# A nanobody against a putative Actinomycetes response regulator

The target is a putative two-component system response regulator from Actinomycetes.

Target sequence: MEGDAPIRFCVIDDHDIVLLGLEAMAEREPDLVFAGGAATVEEGRRLVARERPDVLLLDLRLDGRNSFDLCREVRADYPEIAIVMFTAFGNEELLATAIKAGATGYALKDASTAGLPEILRAVRRDGAYFDPRIANAALMAGMGSSGPTVLSERELTIVKLVAEGADNHEIAEQVHVSTHMVKFHVGTLLRRYGARTRTELVRVLMERHLI

Starting nanobody, numbered sequentially along the chain: EVQLVESGGGLVQPGGSLRLSCAASGRTDRIIYMAWYRQAPGKGRELVAGINRTGDTEYADSVKGRFTISRDNAKNTLYLQMNSLRPEDTAVYYCVALALEGIGGNPPTFELVVYWGQGTLVTVSS

Modelled complex:
Amino acid sequence: MEGDAPIRFCVIDDHDIVLLGLEAMAEREPDLVFAGGAATVEEGRRLVARERPDVLLLDLRLDGRNSFDLCREVRADYPEIAIVMFTAFGNEELLATAIKAGATGYALKDASTAGLPEILRAVRRDGAYFDPRIANAALMAGMGSSGPTVLSERELTIVKLVAEGADNHEIAEQVHVSTHMVKFHVGTLLRRYGARTRTELVRVLMERHLI
Amino acid sequence: EVQLVESGGGLVQPGGSLRLSCAASGRTDRIIYMAWYRQAPGKGRELVAGINRTGDTEYADSVKGRFTISRDNAKNTLYLQMNSLRPEDTAVYYCVALALEGIGGNPPTFELVVYWGQGTLVTVSS
């Protein structure tokens, strides 16, 4: 039954040309229905709640930050929606982060969107889609003794507070751990990302789209 | 769980052909990407070719035009057609699968899991 119904999809992307292009693409495909687009996190939240699509195409960068918090929110509130990251950015850490956030697809924006209808069909049919270049990068990273590193919920909270200028005492209070544990976590993060200072750590994470 | 069993390796002369097969069994509905990797003596493992569920492929530059990866979804079998074989193609060839698996919780948390076959030896020698 569900395999014969049109695939309804929404797009959250702050580039109008992407939204217009995907709408035009869907008009040429009788089994695809563009259920709407949004350019911001807040508009996207409302769009998803209203339209309840089969597939959400979610850009990685929205409102000056990555969209993983929105991905987690949609996964938690609407587990039936398949979330596909649709982004210009891809590596093994971003893929692992997206999976942990609840995405079951990762598609790269490249010079051609001709393959996107088949990606949507694959997600409906299989529940997942991953660009082979990103899947191979994840395989290669996993060949070592430790797979790709993903920021834990605690680590993510800590780095966001560091980015806001909080000191270790303030962080410890908010995360409900000792200041010794905060120093340990910050030190581990500094080593993991090759940063010598908290400011450098924040810059690196922003450049890698991990915050 | 996923199990991968390779076959089709052997001894072949330069310029010859071989077809490798990899039979996948178990929870194969969770596999999102399959690949052939190879390891020559004294070297690390390297990608030969990969294919996702939609048939999008990737090839190492050294095998483009000579090797073709394909997948028979009905038989859950991955193939590698190797033509115009060269002595530098001598290696153990591994079938590899990347699977998306649900980990407990409601809704489930997902993670990527890698499965390796045992390998099949290909020797290209006159």

All structures and binding effects here are computed rather than measured, and may be mistaken.

## The loops around target Y129 and F130

The first trial is L100F, in the binder's CDR3 loop, where leucine rests against target I99, T104 and F130. Introduced into this binder, L100F is a predicted setback for binding, so the starting sequence remains the working design. The variant cannot be placed reliably on the target, but the larger, rigid ring may fit this spot poorly.

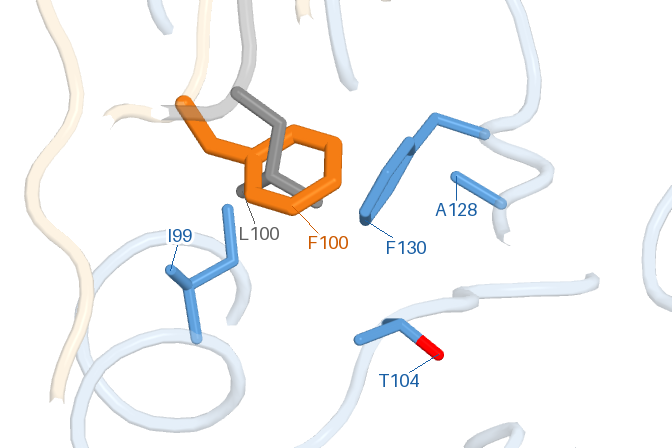
L100F beside target I99, T104 and F130, with the old side chain gray, the new one orange and target residues blue. In every panel, a dashed line is a polar contact in that particular model; the text counts only contacts that most of the models share.

Next comes N52A, in CDR2, where asparagine hydrogen-bonds to the backbone of target F130. Swapping in alanine is expected to leave a weaker binder, and N52 stays. No dependable bound structure emerges, though alanine's inability to make that bond is a likely cause.

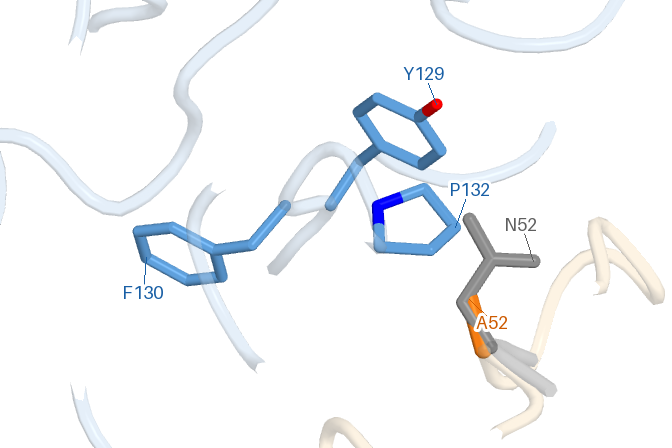
N52A near target Y129, F130 and P132.

T54A shortens a CDR2 threonine that touches target Y129. As a result, predicted affinity is gained, and T54A enters the working design. Alanine still touches Y129, while binder L112 picks up target A96, and binder L100 and F110 lose target T104. A methyl group may be all this position needs.

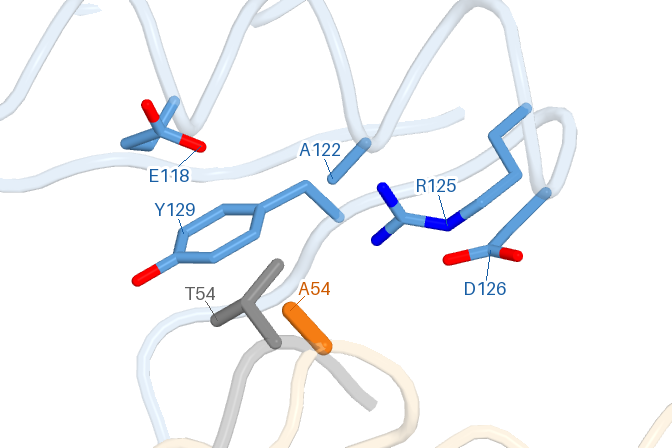
T54A near target R125, D126 and Y129.

A54Y replaces that alanine, which lies against target Y129, with tyrosine. Relative to the working design, it seems in the model to strongly disfavor complex formation, so A54 stays. Its contacts are uncertain, but the preference for alanine over both threonine and tyrosine suggests limited room.

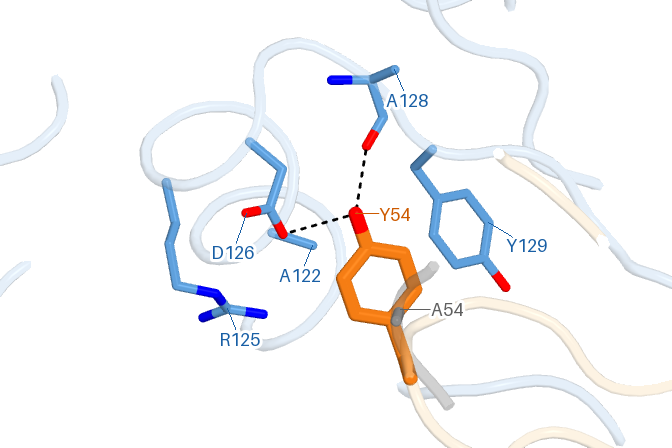
A54Y near target A122, D126 and Y129.

I32V trims one carbon from a CDR1 side chain touching target F130. The substitution seems to help predicted binding and is carried forward. Valine keeps the F130 contact. Binder R53 renews a salt bridge to target D126 seen at the start, binder E58 meets target P132, and binder L112 leaves target A96. The smaller residue may let neighboring CDR2 settle more comfortably.

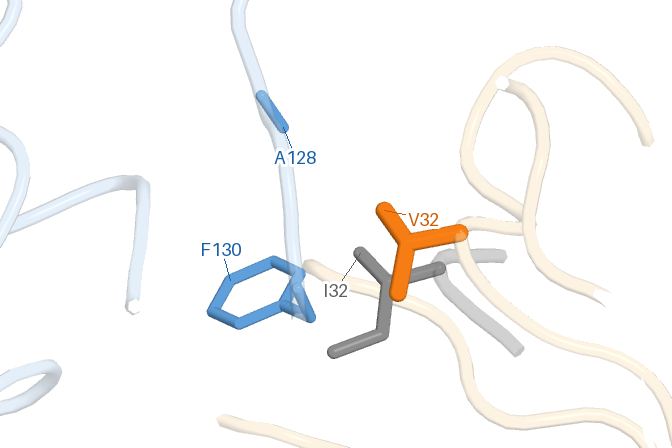
I32V beside target A128 and F130.

## The helical surface and its bordering loops

Y33F removes the hydroxyl from a CDR1 tyrosine lying across target P132, A135, N136 and L139. Modelled binding is essentially unaffected, and the working design keeps tyrosine. Phenylalanine covers the same residues, suggesting that the ring does most of the work here.

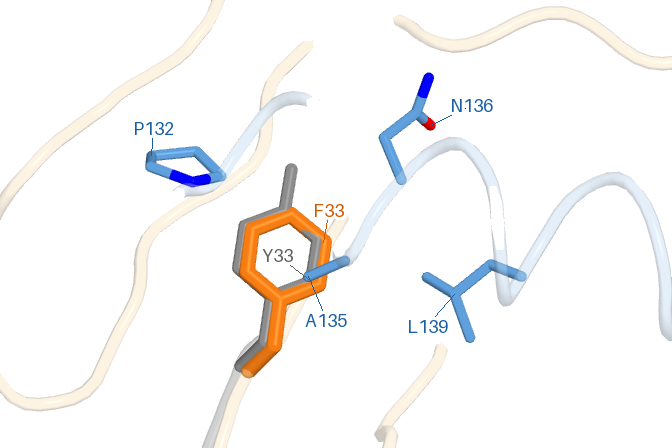
Y33F against target P132, A135, N136 and L139.

L100H puts histidine where the binder's leucine meets target I99, T104 and F130. It is a large setback for predicted binding and is dropped. The model offers no trustworthy placement, but a polar ring is plausibly costly to bury among mostly nonpolar neighbors.

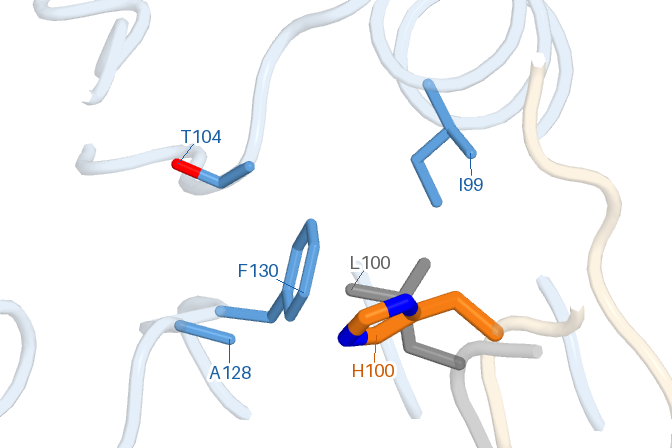
L100H beside target I99, T104 and F130.

Y33M exchanges the binder's ring over target P132, A135, N136 and L139 for a flexible chain. The swap is expected to weaken binding, so Y33 stays. Methionine reaches only P132 and A135; although hydrophobic, it probably cannot cover the helix as a flat ring does.

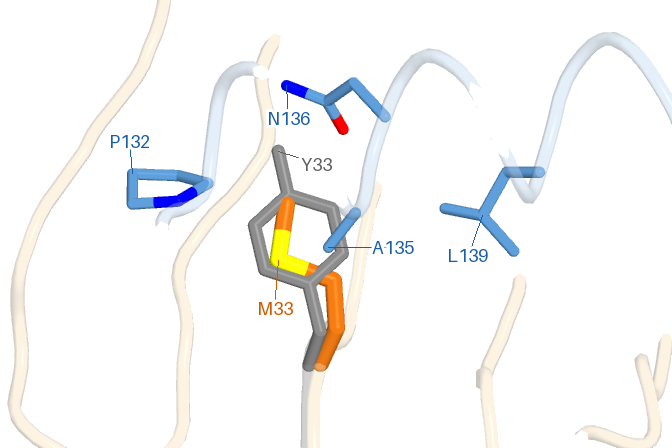
Y33M near target P132, A135, N136 and L139.

D56P replaces a CDR2 aspartate that hydrogen-bonds to target Y129 and touches P132. Computed affinity is lost, and D56 is retained. Proline makes no lasting target contact, and target N136 trades its hydrogen bond with binder Y37 for bonds with binder Y33 and E58. These apparently do not make up for the missing aspartate contacts, and proline may also strain the loop.

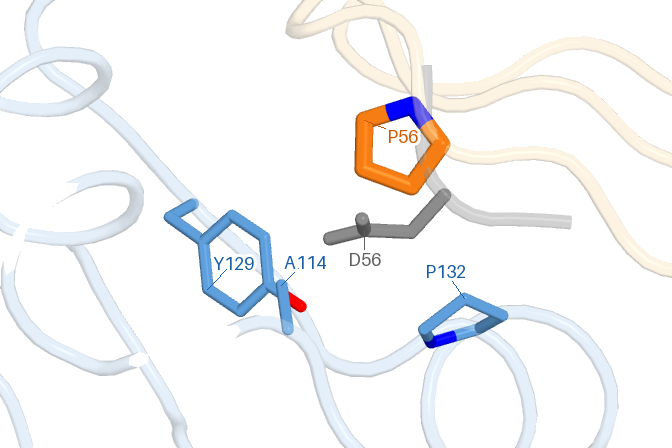
D56P near target Y129 and P132.

Y33R puts a positive charge in place of the binder's ring on target P132, A135, N136 and L139. Relative to the working design, it is predicted to strongly disfavor the complex and is set aside. Arginine hydrogen-bonds to N136 but loses the ring's packing. Binder Y37 and N52 lose their hydrogen bonds and A54 leaves target Y129, although binder E58 bonds to target N136 and binder P107 reaches target A76. Together, the variants at this position suggest a need for an aromatic surface that a hydrogen bond cannot replace.

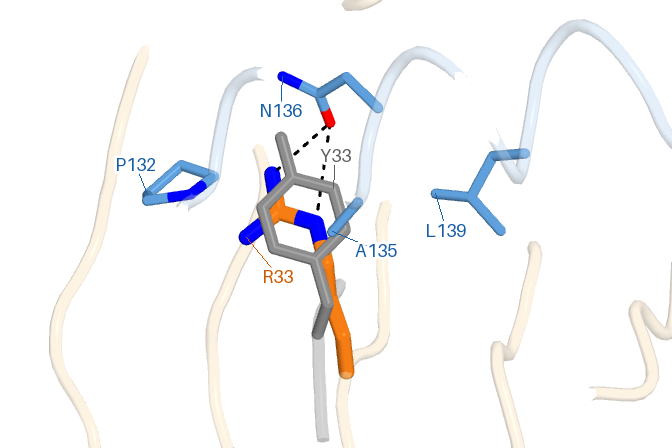
Y33R near target P132, A135, N136 and L139.

## The middle of CDR3

P108W replaces a binder proline whose backbone hydrogen-bonds to target R75. The substitution seems to hurt predicted binding, so proline stays. Tryptophan lies against target R75 and P79, but the backbone bond disappears, binder P107 loses both those residues, and binder E58 loses target P132. The bulky ring may disrupt a shape held by the adjacent prolines.

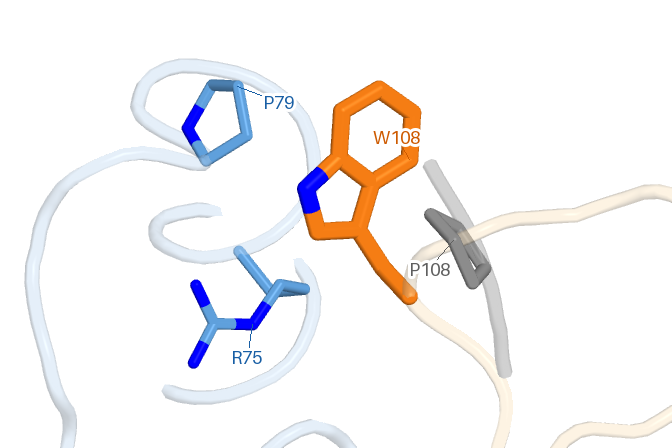
P108W beside target R75 and P79.

G102P changes a binder glycine with no consistent target contact. Modelled binding improves, and P102 joins the working design. Proline makes no steady contact either. Elsewhere, binder P107 gains target A76, binder Y33 takes over from Y37 in bonding to target N136, and binder E58 loosens from target P132. These shifts do not clearly explain the gain; proline may stiffen the loop in a shape suited to binding.

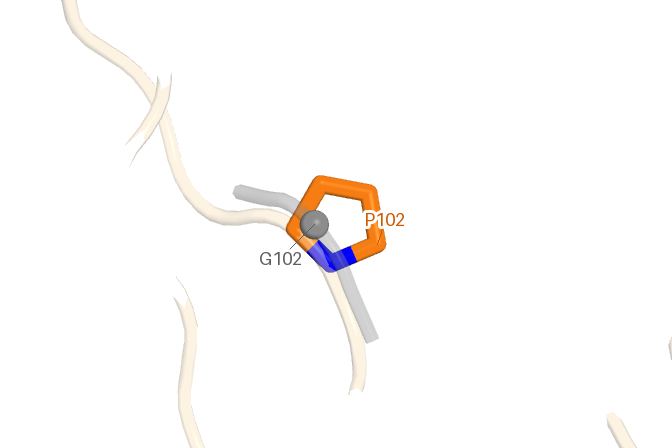
G102P, with no target residue close enough to be drawn.

## Side-chain contacts from CDR2 and CDR3

R53K alters the CDR2 arginine that rests on target D126 and forms a salt bridge with it. This is a roughly neutral change for predicted binding, and arginine stays. Lysine touches D126 without the bridge, so that particular pairing may add little, at least while a positive charge remains nearby.

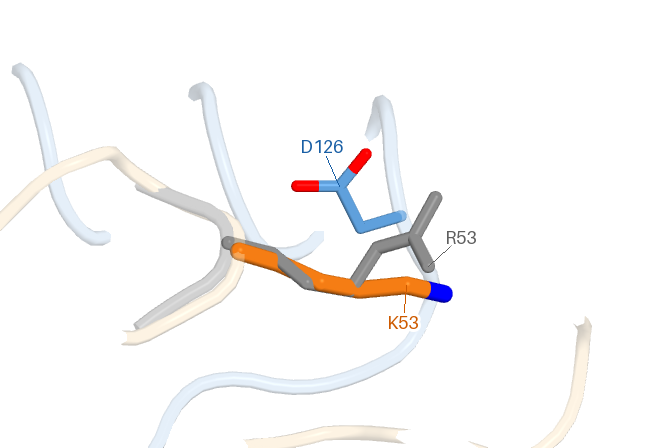
R53K beside target D126.

L100H is now tried in the working design carrying P102, where leucine touches target I99 and T104. Swapping in histidine is expected to leave a much weaker binder, and leucine is kept. Histidine touches the same two residues, while the hydrogen bond to target N136 passes from binder Y33 to Y37. The contacts alone do not explain the loss, but the ring's shape and polarity may both be unsuitable.

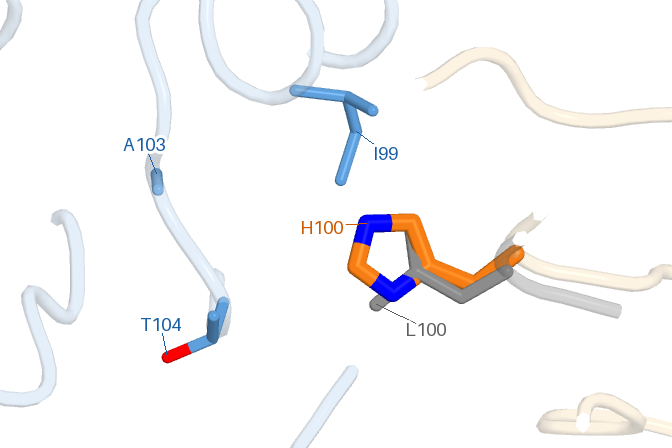
L100H near target I99, A103 and T104.

E58L replaces a CDR2 glutamate that only grazes target P132, R133 and N136. As a result, predicted affinity is gained, and L58 is adopted. Leucine nestles against all three. Binder Y37 regains its bond to N136 and binder L100 its contact with target F130, while binder L98 loses target L139. Glutamate might look a natural partner for R133, but leucine probably makes better use of the proline ring and the carbon portions of its polar neighbors.

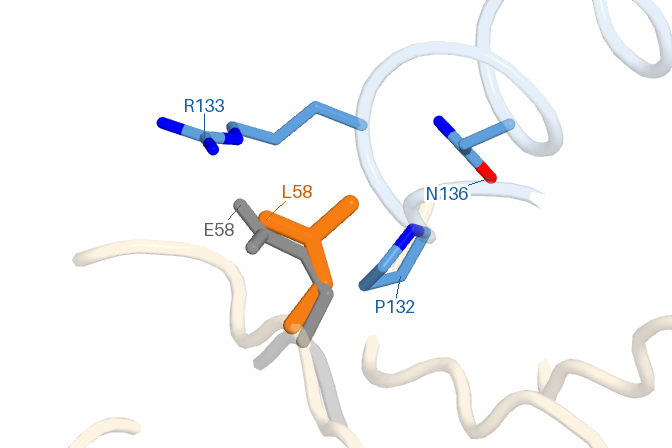
E58L against target P132, R133 and N136.

## The whole interface

The best design of the series carries I32V, T54A, E58L and G102P. It is predicted to bind far better than the start, with a confidently modelled interface.

Final sequence: EVQLVESGGGLVQPGGSLRLSCAASGRTDRIVYMAWYRQAPGKGRELVAGINRAGDTLYADSVKGRFTISRDNAKNTLYLQMNSLRPEDTAVYYCVALALEPIGGNPPTFELVVYWGQGTLVTVSS

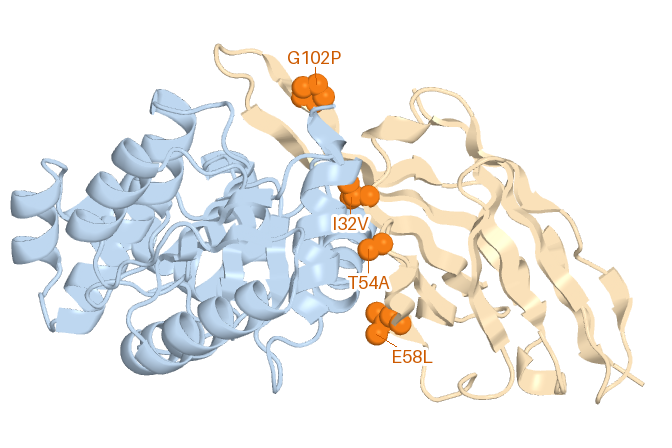
The final complex, with the target pale blue, the binder pale orange and the side chains changed by I32V, T54A, E58L and G102P as orange spheres.

The predictions favor broad, largely nonpolar coverage of the target helix from P132 to M143, with an aromatic ring at binder position 33 and leucine at 58. Framework Y37, R45, L47 and W116 also contact this helix, though none is varied here.

Around target Y129 and F130, they favor compact binder residues, valine at 32 and alanine at 54, alongside the hydrogen-bonding N52 and D56. Either arginine or lysine serves at 53, opposite target D126. In CDR3, they favor leucine at 100 against target I99, T104 and F130, and prolines at 102 and 108.

The binder changes they disfavor most are tyrosine at 54, arginine at 33 and histidine at 100. Methionine at 33, alanine at 52, proline at 56, phenylalanine at 100 and tryptophan at 108 are also predicted to weaken binding.